Client: The target is the uncharacterized exonuclease domain-containing protein At3g15140 from Arabidopsis thaliana: MASAFSAFRVSLSRISPFRDTRFSYPATLALAHTKRIMCNSSHSVSPSPSPSDFSSSSSSSSSSPSTFSLMETSENARWRPMCLYYTHGKCTKMDDPAHLEIFNHDCSKELRVAAADLERKKSQEFNFFLVIDLEGKVEILEFPILIVDAKTMEVVDLFHRFVRPTKMSEQAINKYIEGKYGELGVDRVWHDTAIPFKQVVEEFEVWLAEHDLWDKDTDWGLNDAAFVTCGNWDIKTKIPEQCVVSNINLPPYFMEWINLKDVYLNFYGREARGMVSMMRQCGIKLMGSHHLGIDDTKNITRVVQRMLSEGAVLKLTARRSKSNMRNVEFLFKNRIK

The starting binder is a nanobody, numbered sequentially along its chain: QVQLVESGGGLVQAGGSLRLSCAASGFTFSQYTMAWFRRAPGKEREFVAAISRSGGTTFYTDSVKGRFTISRDHAKNTVSLQMNSLRPEDTAVYYCAAEFQDKETGEPAQFEYWGQGTRVTVSA

In silico complex, binder last:
């Protein structure tokens, strides 16, 4: 019987190392895609107004309000699309006030937690929840993750990558990306930034280790954390299929997860079969007007935060069998079928 | 509120054709992947076909490829299934379903909205 005592790896859980990955992003690429959005939700850089600019600025921020005002009027804050170069750690316009006015560089803005929201919250079995919502039908196209502190419900950081397929022809890729992202201009950011899934996993494992959430000595699952999904498909089916395509082993941190829909059903005693249904039943307005995985991940996080604030306890709902990792054990008898 | 209403089912001889239609209301149709599922007597629901939000990408289960065609009409908020060369094993209740998150998984649990179904019977 083997025992692994190397889980004591000293890890700097500081989020600020995110800066060290930005120096390799060329300004040419950033300039070509300044209309696209990249952001960092790690809270390492919260926008604070400069005191010197605060008293002299009489202009309210004006943006292209026709689209945003239709979506944001009732929420007190104007919604702005995220900067997608920033979410990849590659935005070169962090100091440009015009750019920052148009694009959100703080994912936590829509995910802030008031002190009153903690009054009914219950202790959780995990220190962190990793909310994930993969995009892509044939192969994965987007890999977004938000870390939520289970005690405070605050967003800690994000990991966001566009993923480049290796089995699709270039013509098929271009057609699919145009159909999925073209109307909103996200297709150009995708083409500029997408990397193969194997490389995404390598970068993800570095990021997990920086947060002390997993390392190569971790046998199964995450360290004091769990993935939260909206449905089983992403981790149960899509990840293993993509691992075969990419010729990599199924990572051990994908062996168990929380299907939020099953927790939702058991907590509220009512069925909600998808993200939009959960949000509607909770009175949470959908934010973001396009099918970006990062926007969906933020909306699912808002459902997580609401459920936690109302006293839900998020427990594992599914795990793979150690004897046959193709077999999935569902841990909740009452679940969405 | 949200409704998916199927129509066009009926009795047809083997080798014949039917066109199913599904009218959608109560949600923003253009934001959803649309799909058809079916349930044969004594069996579980199985995936038949799906069409992306834009209509540019379609998927079919192997047993219907080349015989069935899914399409959508954004002006009418409808999704259709043209079924040609029908076989007795195509006999089932056919359901229209909608999914926001674009998973197109073939798993019923991923689909947010469902119609009540329309019965298709294919006689030998």
């Amino acid at each position: 019987m083997a025992s692994a005592f190397s889980a004591f790896r000293v890890s700097l859980s500081r989020i600020s190392p995110f800066r060290d990955t930005r120096f390799s992003y060329p300004a040419t690429l950033a300039l070509a895609h300044t209309k696209r959005i990249m952001c960092n939700s790690s809270h390492s850089v919260s926008p604070s107004p400069s005191p010197s600019d605060f008293s002299s600025s009489s202009s309210s921020s004006s943006s292209s309000p026709s689209t945003f005002s239709l979506m944001e009027t009732s929420e007190n804050a104007r919604w702005r699309p995220m900067c997608l170069y920033y979410t990849h750690g590659k935005c070169t316009k962090m100091d440009d006030p015009a750019h920052l006015e148009i694009f959100n560089h703080d994912c936590s803005k829509e995910l802030r937690v008031a002190a009153a929201d903690l009054e009914r919250k219950k202790s959780q079995e995990f220190n962190f929840f990793l909310v994930i919502d993969l995009e892509g039908k044939v192969e994965i196209l987007e890999f977004p993750i938000l870390i939520v502190d289970a005690k405070t419900m605050e967003v800690v950081d994000l990991f966001h990558r566009f993923v480049r397929p290796t089995k699709m022809s270039e013509q098929a890729i271009n057609k699919y990306i145009e159909g999925k992202y073209g109307e909103l201009g996200v297709d150009r950011v995708w083409h500029d930034t997408a990397i193969p899934f194997k490389q995404v996993v390598e970068e993800f494992e570095v990021w997990l280790a920086e947060h002390d959430l997993w390392d190569k000595d971790t046998d199964w699952g995450l360290n004091d954390a769990a993935f939260v999904t909206c449905g089983n498909w992403d981790i149960k089916t899509k990840i293993p299929e993509q691992c075969v395509v990419s010729n990599i082993n199924l990572p051990p941190y994908f062996m168990e997860w929380i299907n939020l829909k099953d927790v939702y059903l058991n907590f509220y005693g009512r069925e909600a079969r998808g993200m939009v249904s959960m949000m509607r039943q909770c009175g949470i307005k959908l934010m973001g007007s396009h099918h970006l995985g990062i926007d969906d991940t933020k909306n699912i996080t808002r459902v997580v935060q609401r459920m936690l604030s109302e006293g839900a306890v998020l427990k594992l709902t599914a795990r793979r069998s150690k004897s046959n990792m193709r077999n999935v054990e569902f841990l909740f008898k009452n679940r969405i079928k | 509120q949200v409704q998916l209403v199927e129509s066009g089912g009926g009795l047809v001889q083997a080798g014949g054709s039917l066109r199913l239609s599904c009218a959608a209301s109560g949600f923003t149709f253009s934001q959803y992947t649309m799909a058809w599922f079916r349930r044969a007597p004594g069996k579980e629901r199985e995936f038949v076909a799906a069409i992306s939000r834009s209509g540019g990408t379609t998927f079919y289960t192997d047993s219907v490829k080349g015989r069935f065609t899914i399409s959508r009409d954004h002006a009418k908020n409808t999704v259709s299934l043209q079924m040609n060369s029908l076989r007795p094993e195509d006999t089932a209740v056919y359901y229209c379903a909608a999914e926001f998150q674009d998973k197109e998984t073939g798993e019923p649990a991923q689909f947010e909205y469902w119609g009540q179904g329309t019965r298709v019977t294919v006689s030998a």

What does the site look like?

Consultant: It mixes loops and helices. The binder's CDR3 makes most of the contacts: K103 pairs with target D133 and D234, F100 rests against target M275, V276 and H291, and Q110 lies on target W233. CDR1 and CDR2 reach target H291 and K137. Structures and outcomes alike are computed, not measured, with each mutation judged by how its modelled interface scores.

Client: What does Q31T+Q110M do to the binder?

Consultant: Predicted affinity falls sharply, so the start remains the incumbent. Q31 in CDR1 originally hydrogen-bonds to target H291, while Q110 touches target W233. The mutant has no reliable docking arrangement, so its contacts cannot explain the fall, and neither mutation can be blamed alone.

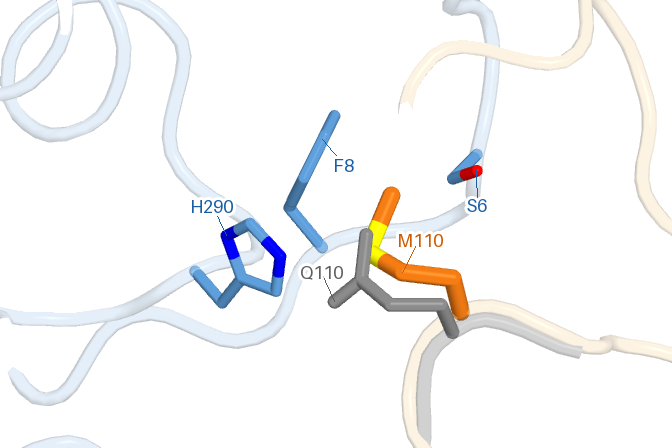
Q110M, with the old binder overlaid on the new pose, the old side chain gray, the new one orange, and target S6, F8 and H290 blue. Dashes in these pictures mark polar contacts in a single prediction; a bond that most other predictions lack is treated as absent in the text.

Client: How about F59E+E107S?

Consultant: The pair is predicted to be neutral and is not kept. In CDR2, F59 rests against target K137, which E59 only grazes. In CDR3, S107 gives up the salt bridge from E107 to target K236. Neither original contact seems essential, though changes elsewhere may compensate.

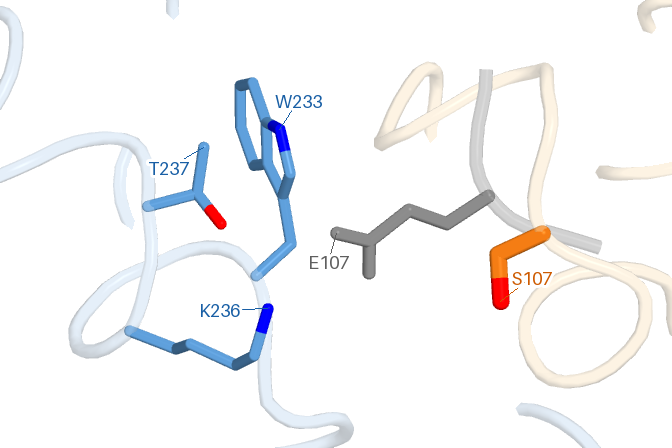
E107S beside target W233, K236 and T237.

Client: And A109S+Q110E?

Consultant: Predicted affinity rises, and this design becomes the incumbent. Like alanine, S109 makes a backbone hydrogen bond to target K261 and touches target I336 and K337. E110 still lies on target W233, but adds contact with G231 and hydrogen bonds to the backbone of N232 and W233. A carboxylate is a good acceptor for backbone NH groups, which may explain the gain, although the two mutations are not separated.

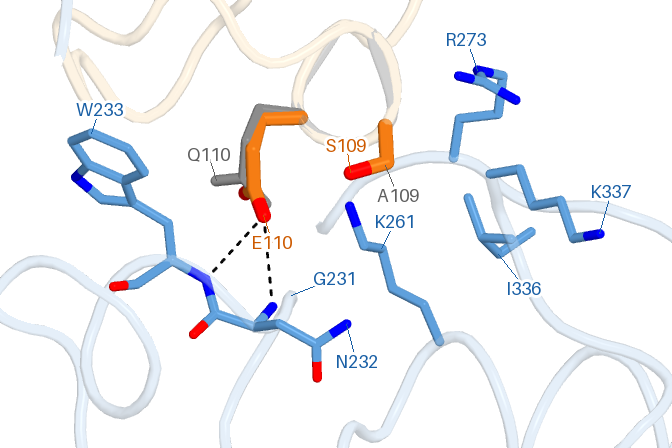
A109S+Q110E near target G231, N232, W233, K261, I336 and K337, with the old binder overlaid on the new pose.

Client: What happens with Q31D+T57E?

Consultant: It is slightly superior by the score, and both mutations carry forward. D31 keeps the backbone hydrogen bond to target H291, while the side-chain bond moves to target H290. In CDR2, T57 hardly reaches target K137, whereas E57 forms a salt bridge with it. A longer, acidic side chain plausibly suits that lysine, but either mutation could supply the small benefit.

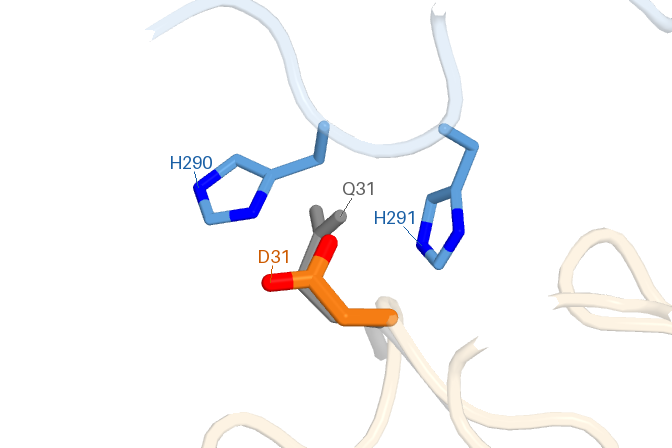
Q31D beside target H290 and H291.

Client: Where does D31Q+S109N land?

Consultant: Predicted affinity is far lower, so the incumbent stays. Its D31 bonds to target H290 and H291, and its S109 sits against target I336 and K337, but the mutant cannot be placed with confidence. Asparagine might crowd a spot that accepts alanine and serine, though that is only an inference from a paired change.

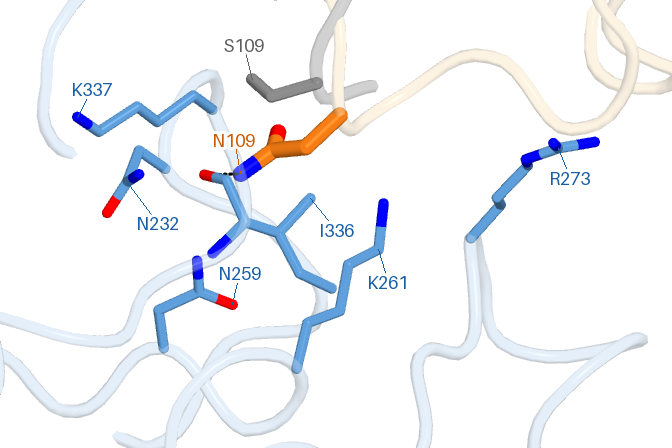
S109N among target K261, R273, I336 and K337.

Client: What about D31Q+P108V?

Consultant: This is predicted to be strongly deleterious and is dropped. In the incumbent, the backbone of P108 hydrogen-bonds to target R273; the mutant gives no trustworthy pose for comparison. Proline restricts backbone shape, so valine might alter CDR3, but D31 and its bond to target H290 are changed too.

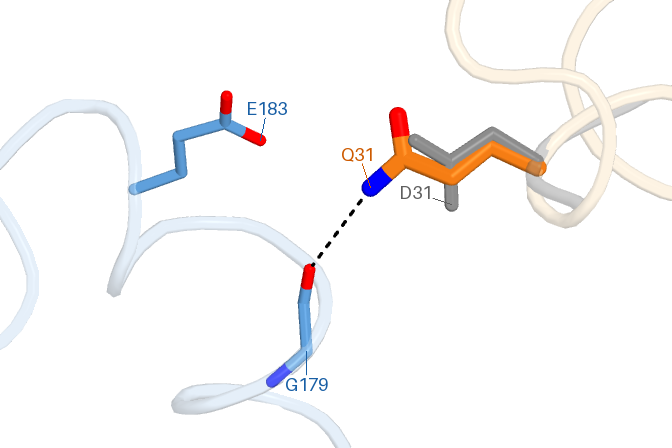
D31Q with target G179 and E183, the old binder overlaid on the new pose.

Client: What does E104M do?

Consultant: Predicted affinity is essentially unchanged, and the incumbent holds. Methionine lies against target K137, as glutamate does, suggesting that this CDR3 position does not need a negative charge. The pose also shifts, bringing binder F47 and S54 against the target's N-terminal region, which blurs the comparison.

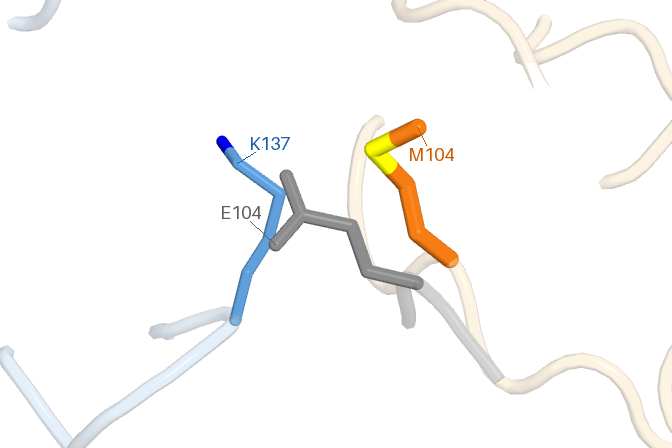
E104M beside target K137, with the old binder overlaid on the new pose.

Client: And E110W?

Consultant: It is predicted to diminish binding greatly, so E110 stays. Tryptophan touches target C230, G231 and W233 but loses the hydrogen bonds to the backbone of N232 and W233. The binder shifts, and its Q101 loses a bond to target D133. Added bulk apparently cannot replace well-placed acceptors here.

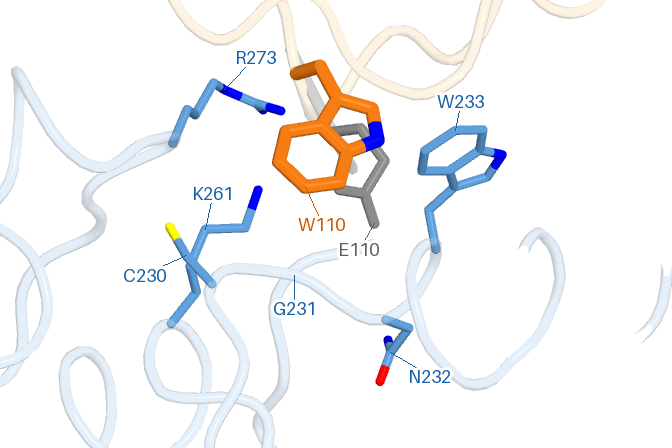
E110W among target C230, G231, N232 and W233.

Client: How does D31Q+P108K fare?

Consultant: It is far inferior by the score and is set aside. No dependable pose shows what becomes of the bonds to target H290, H291 and R273. Lysine could be repelled by target R273, but every design carrying D31Q has a second mutation, so the causes remain entangled.

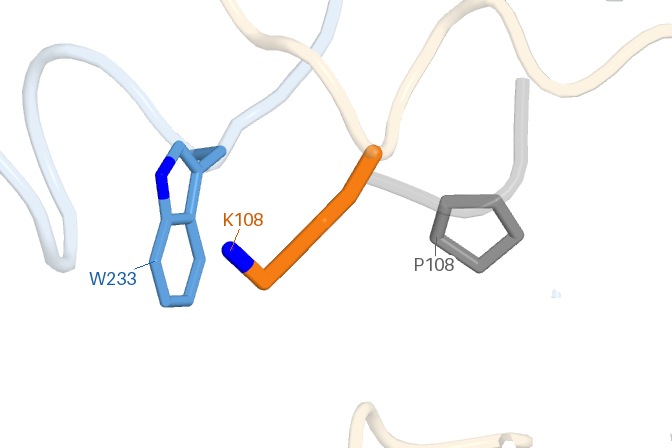
P108K with target W233, the old binder overlaid on the new pose.

Client: What about E104F?

Consultant: Predicted affinity is higher, making this the new incumbent. F104 lies against target K137, as E104 does. Elsewhere, binder Q101 gains a hydrogen bond to target D296, while binder D31 and F100 lose contacts with target H291. An aromatic ring may cover the lysine's hydrocarbon stem better than flexible glutamate or methionine, though the contacts alone do not settle this.

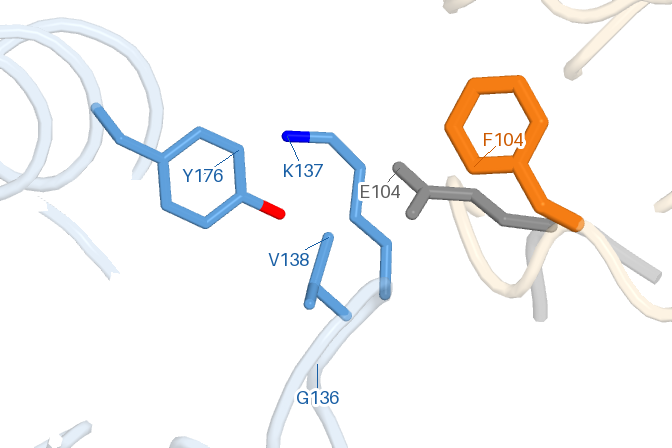
E104F beside target G136, K137, V138 and Y176.

Client: What follows from F100S?

Consultant: Predicted affinity falls steeply, and the incumbent is retained. Phenylalanine nestles against target M275 and V276. Serine loses both contacts and makes a backbone hydrogen bond to target H290 instead. The likely cost is leaving that hydrophobic patch uncovered.

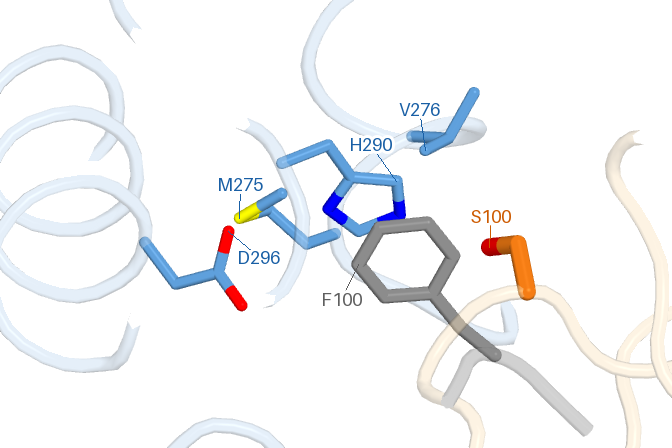
F100S near target M275, V276, H290 and D296.

Client: And P108E?

Consultant: This mutation is predicted to be neutral, so P108 remains. Glutamate preserves the backbone hydrogen bond to target R273, a contact that needs no particular side chain. Proline therefore looks dispensable, which argues against lost rigidity as the whole explanation for the valine and lysine designs.

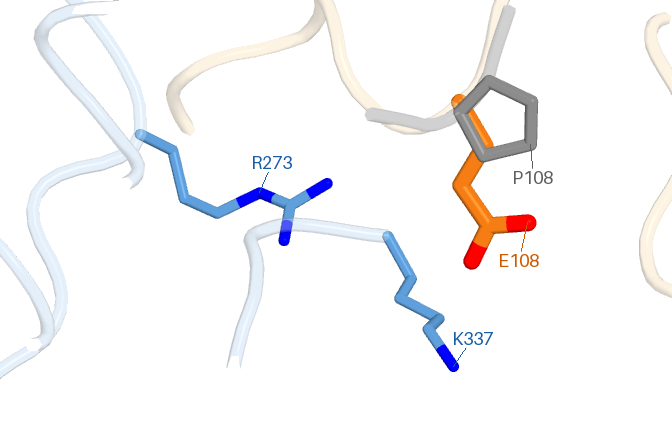
P108E beside target R273 and K337.

Client: How does Q101K compare?

Consultant: Predicted affinity is lower, and the mutation is not adopted. Q101 hydrogen-bonds to target D296 and the backbone of target H290. K101 instead forms salt bridges with target D133 and D296, but binder K103 loses its own with target D133 and D234. The two lysines seem to compete for one acidic cluster, so new bridges come at the expense of existing ones.

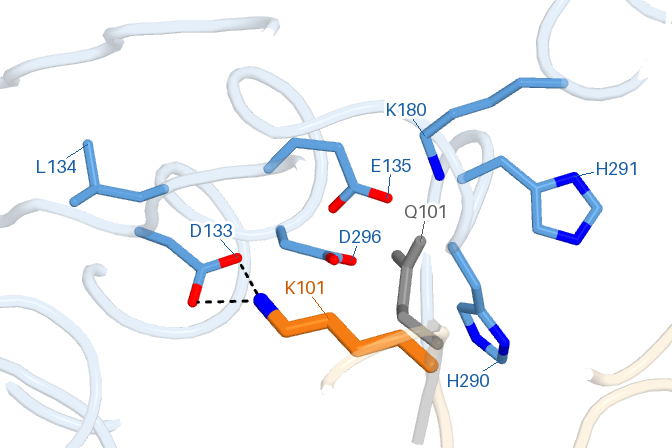
Q101K among target D133, H290, H291 and D296.

Client: What does F100W do?

Consultant: It is predicted to boost binding and becomes the incumbent. Tryptophan keeps the contacts with target M275 and V276, extends to target H290 and D296, and hydrogen-bonds to D296. Its larger ring system and indole NH appear to suit a hydrophobic patch with an acidic edge, consistent with the loss seen for serine.

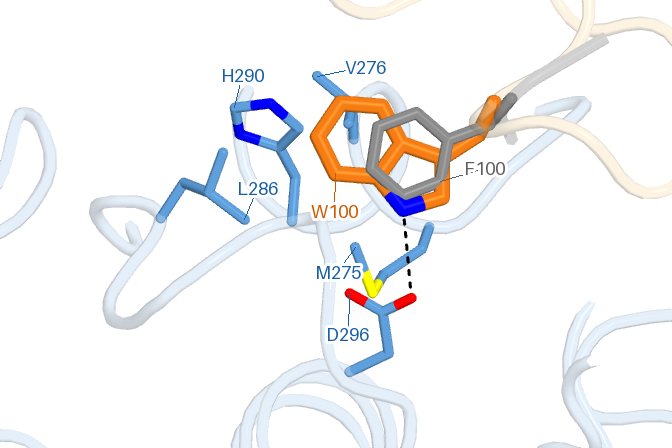
F100W among target M275, V276, L286, H290 and D296.

Client: Which design is best overall?

Consultant: The one carrying Q31D+T57E+F100W+E104F+A109S+Q110E, whose predicted affinity is far higher than the start's and whose interface is confidently modelled: QVQLVESGGGLVQAGGSLRLSCAASGFTFSDYTMAWFRRAPGKEREFVAAISRSGGETFYTDSVKGRFTISRDHAKNTVSLQMNSLRPEDTAVYYCAAEWQDKFTGEPSEFEYWGQGTRVTVSA

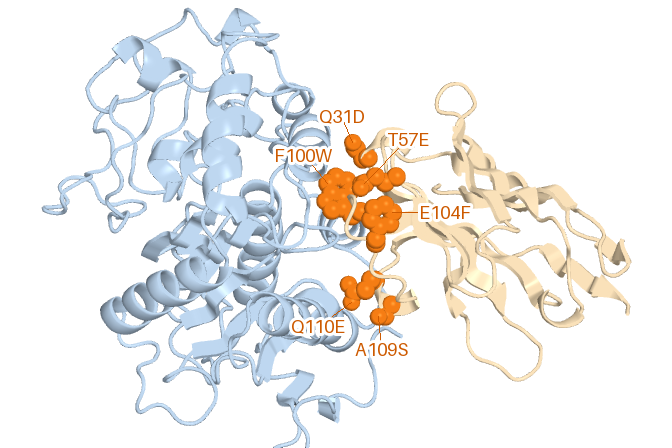
The whole final complex, with the target pale blue, the binder pale orange and side chains that differ from the start as orange spheres.

Client: So what does this target want from a binder?

Consultant: The predictions favor an interface carried by CDR3. Single mutations support a large aromatic at binder position 100, preferably tryptophan, over target M275 and V276, and phenylalanine at 104 against target K137. They also favor glutamate over tryptophan at 110, where it bonds to the target backbone at N232 and W233, and neutral glutamine at 101, leaving binder K103 paired with target D133 and D234. Binder E112 bonds to target V276 and S277, though no design varies it.

Support for acidic residues at binder positions 31 and 57 and a small residue at 109 is weaker, because it comes from paired mutations. Position 108 binds through its backbone and accepts proline or glutamate. The predictions disfavor a small polar residue at 100, a competing lysine at 101 and a bulky ring at 110, along with Q31T+Q110M and the pairings of D31Q with S109N, P108V or P108K.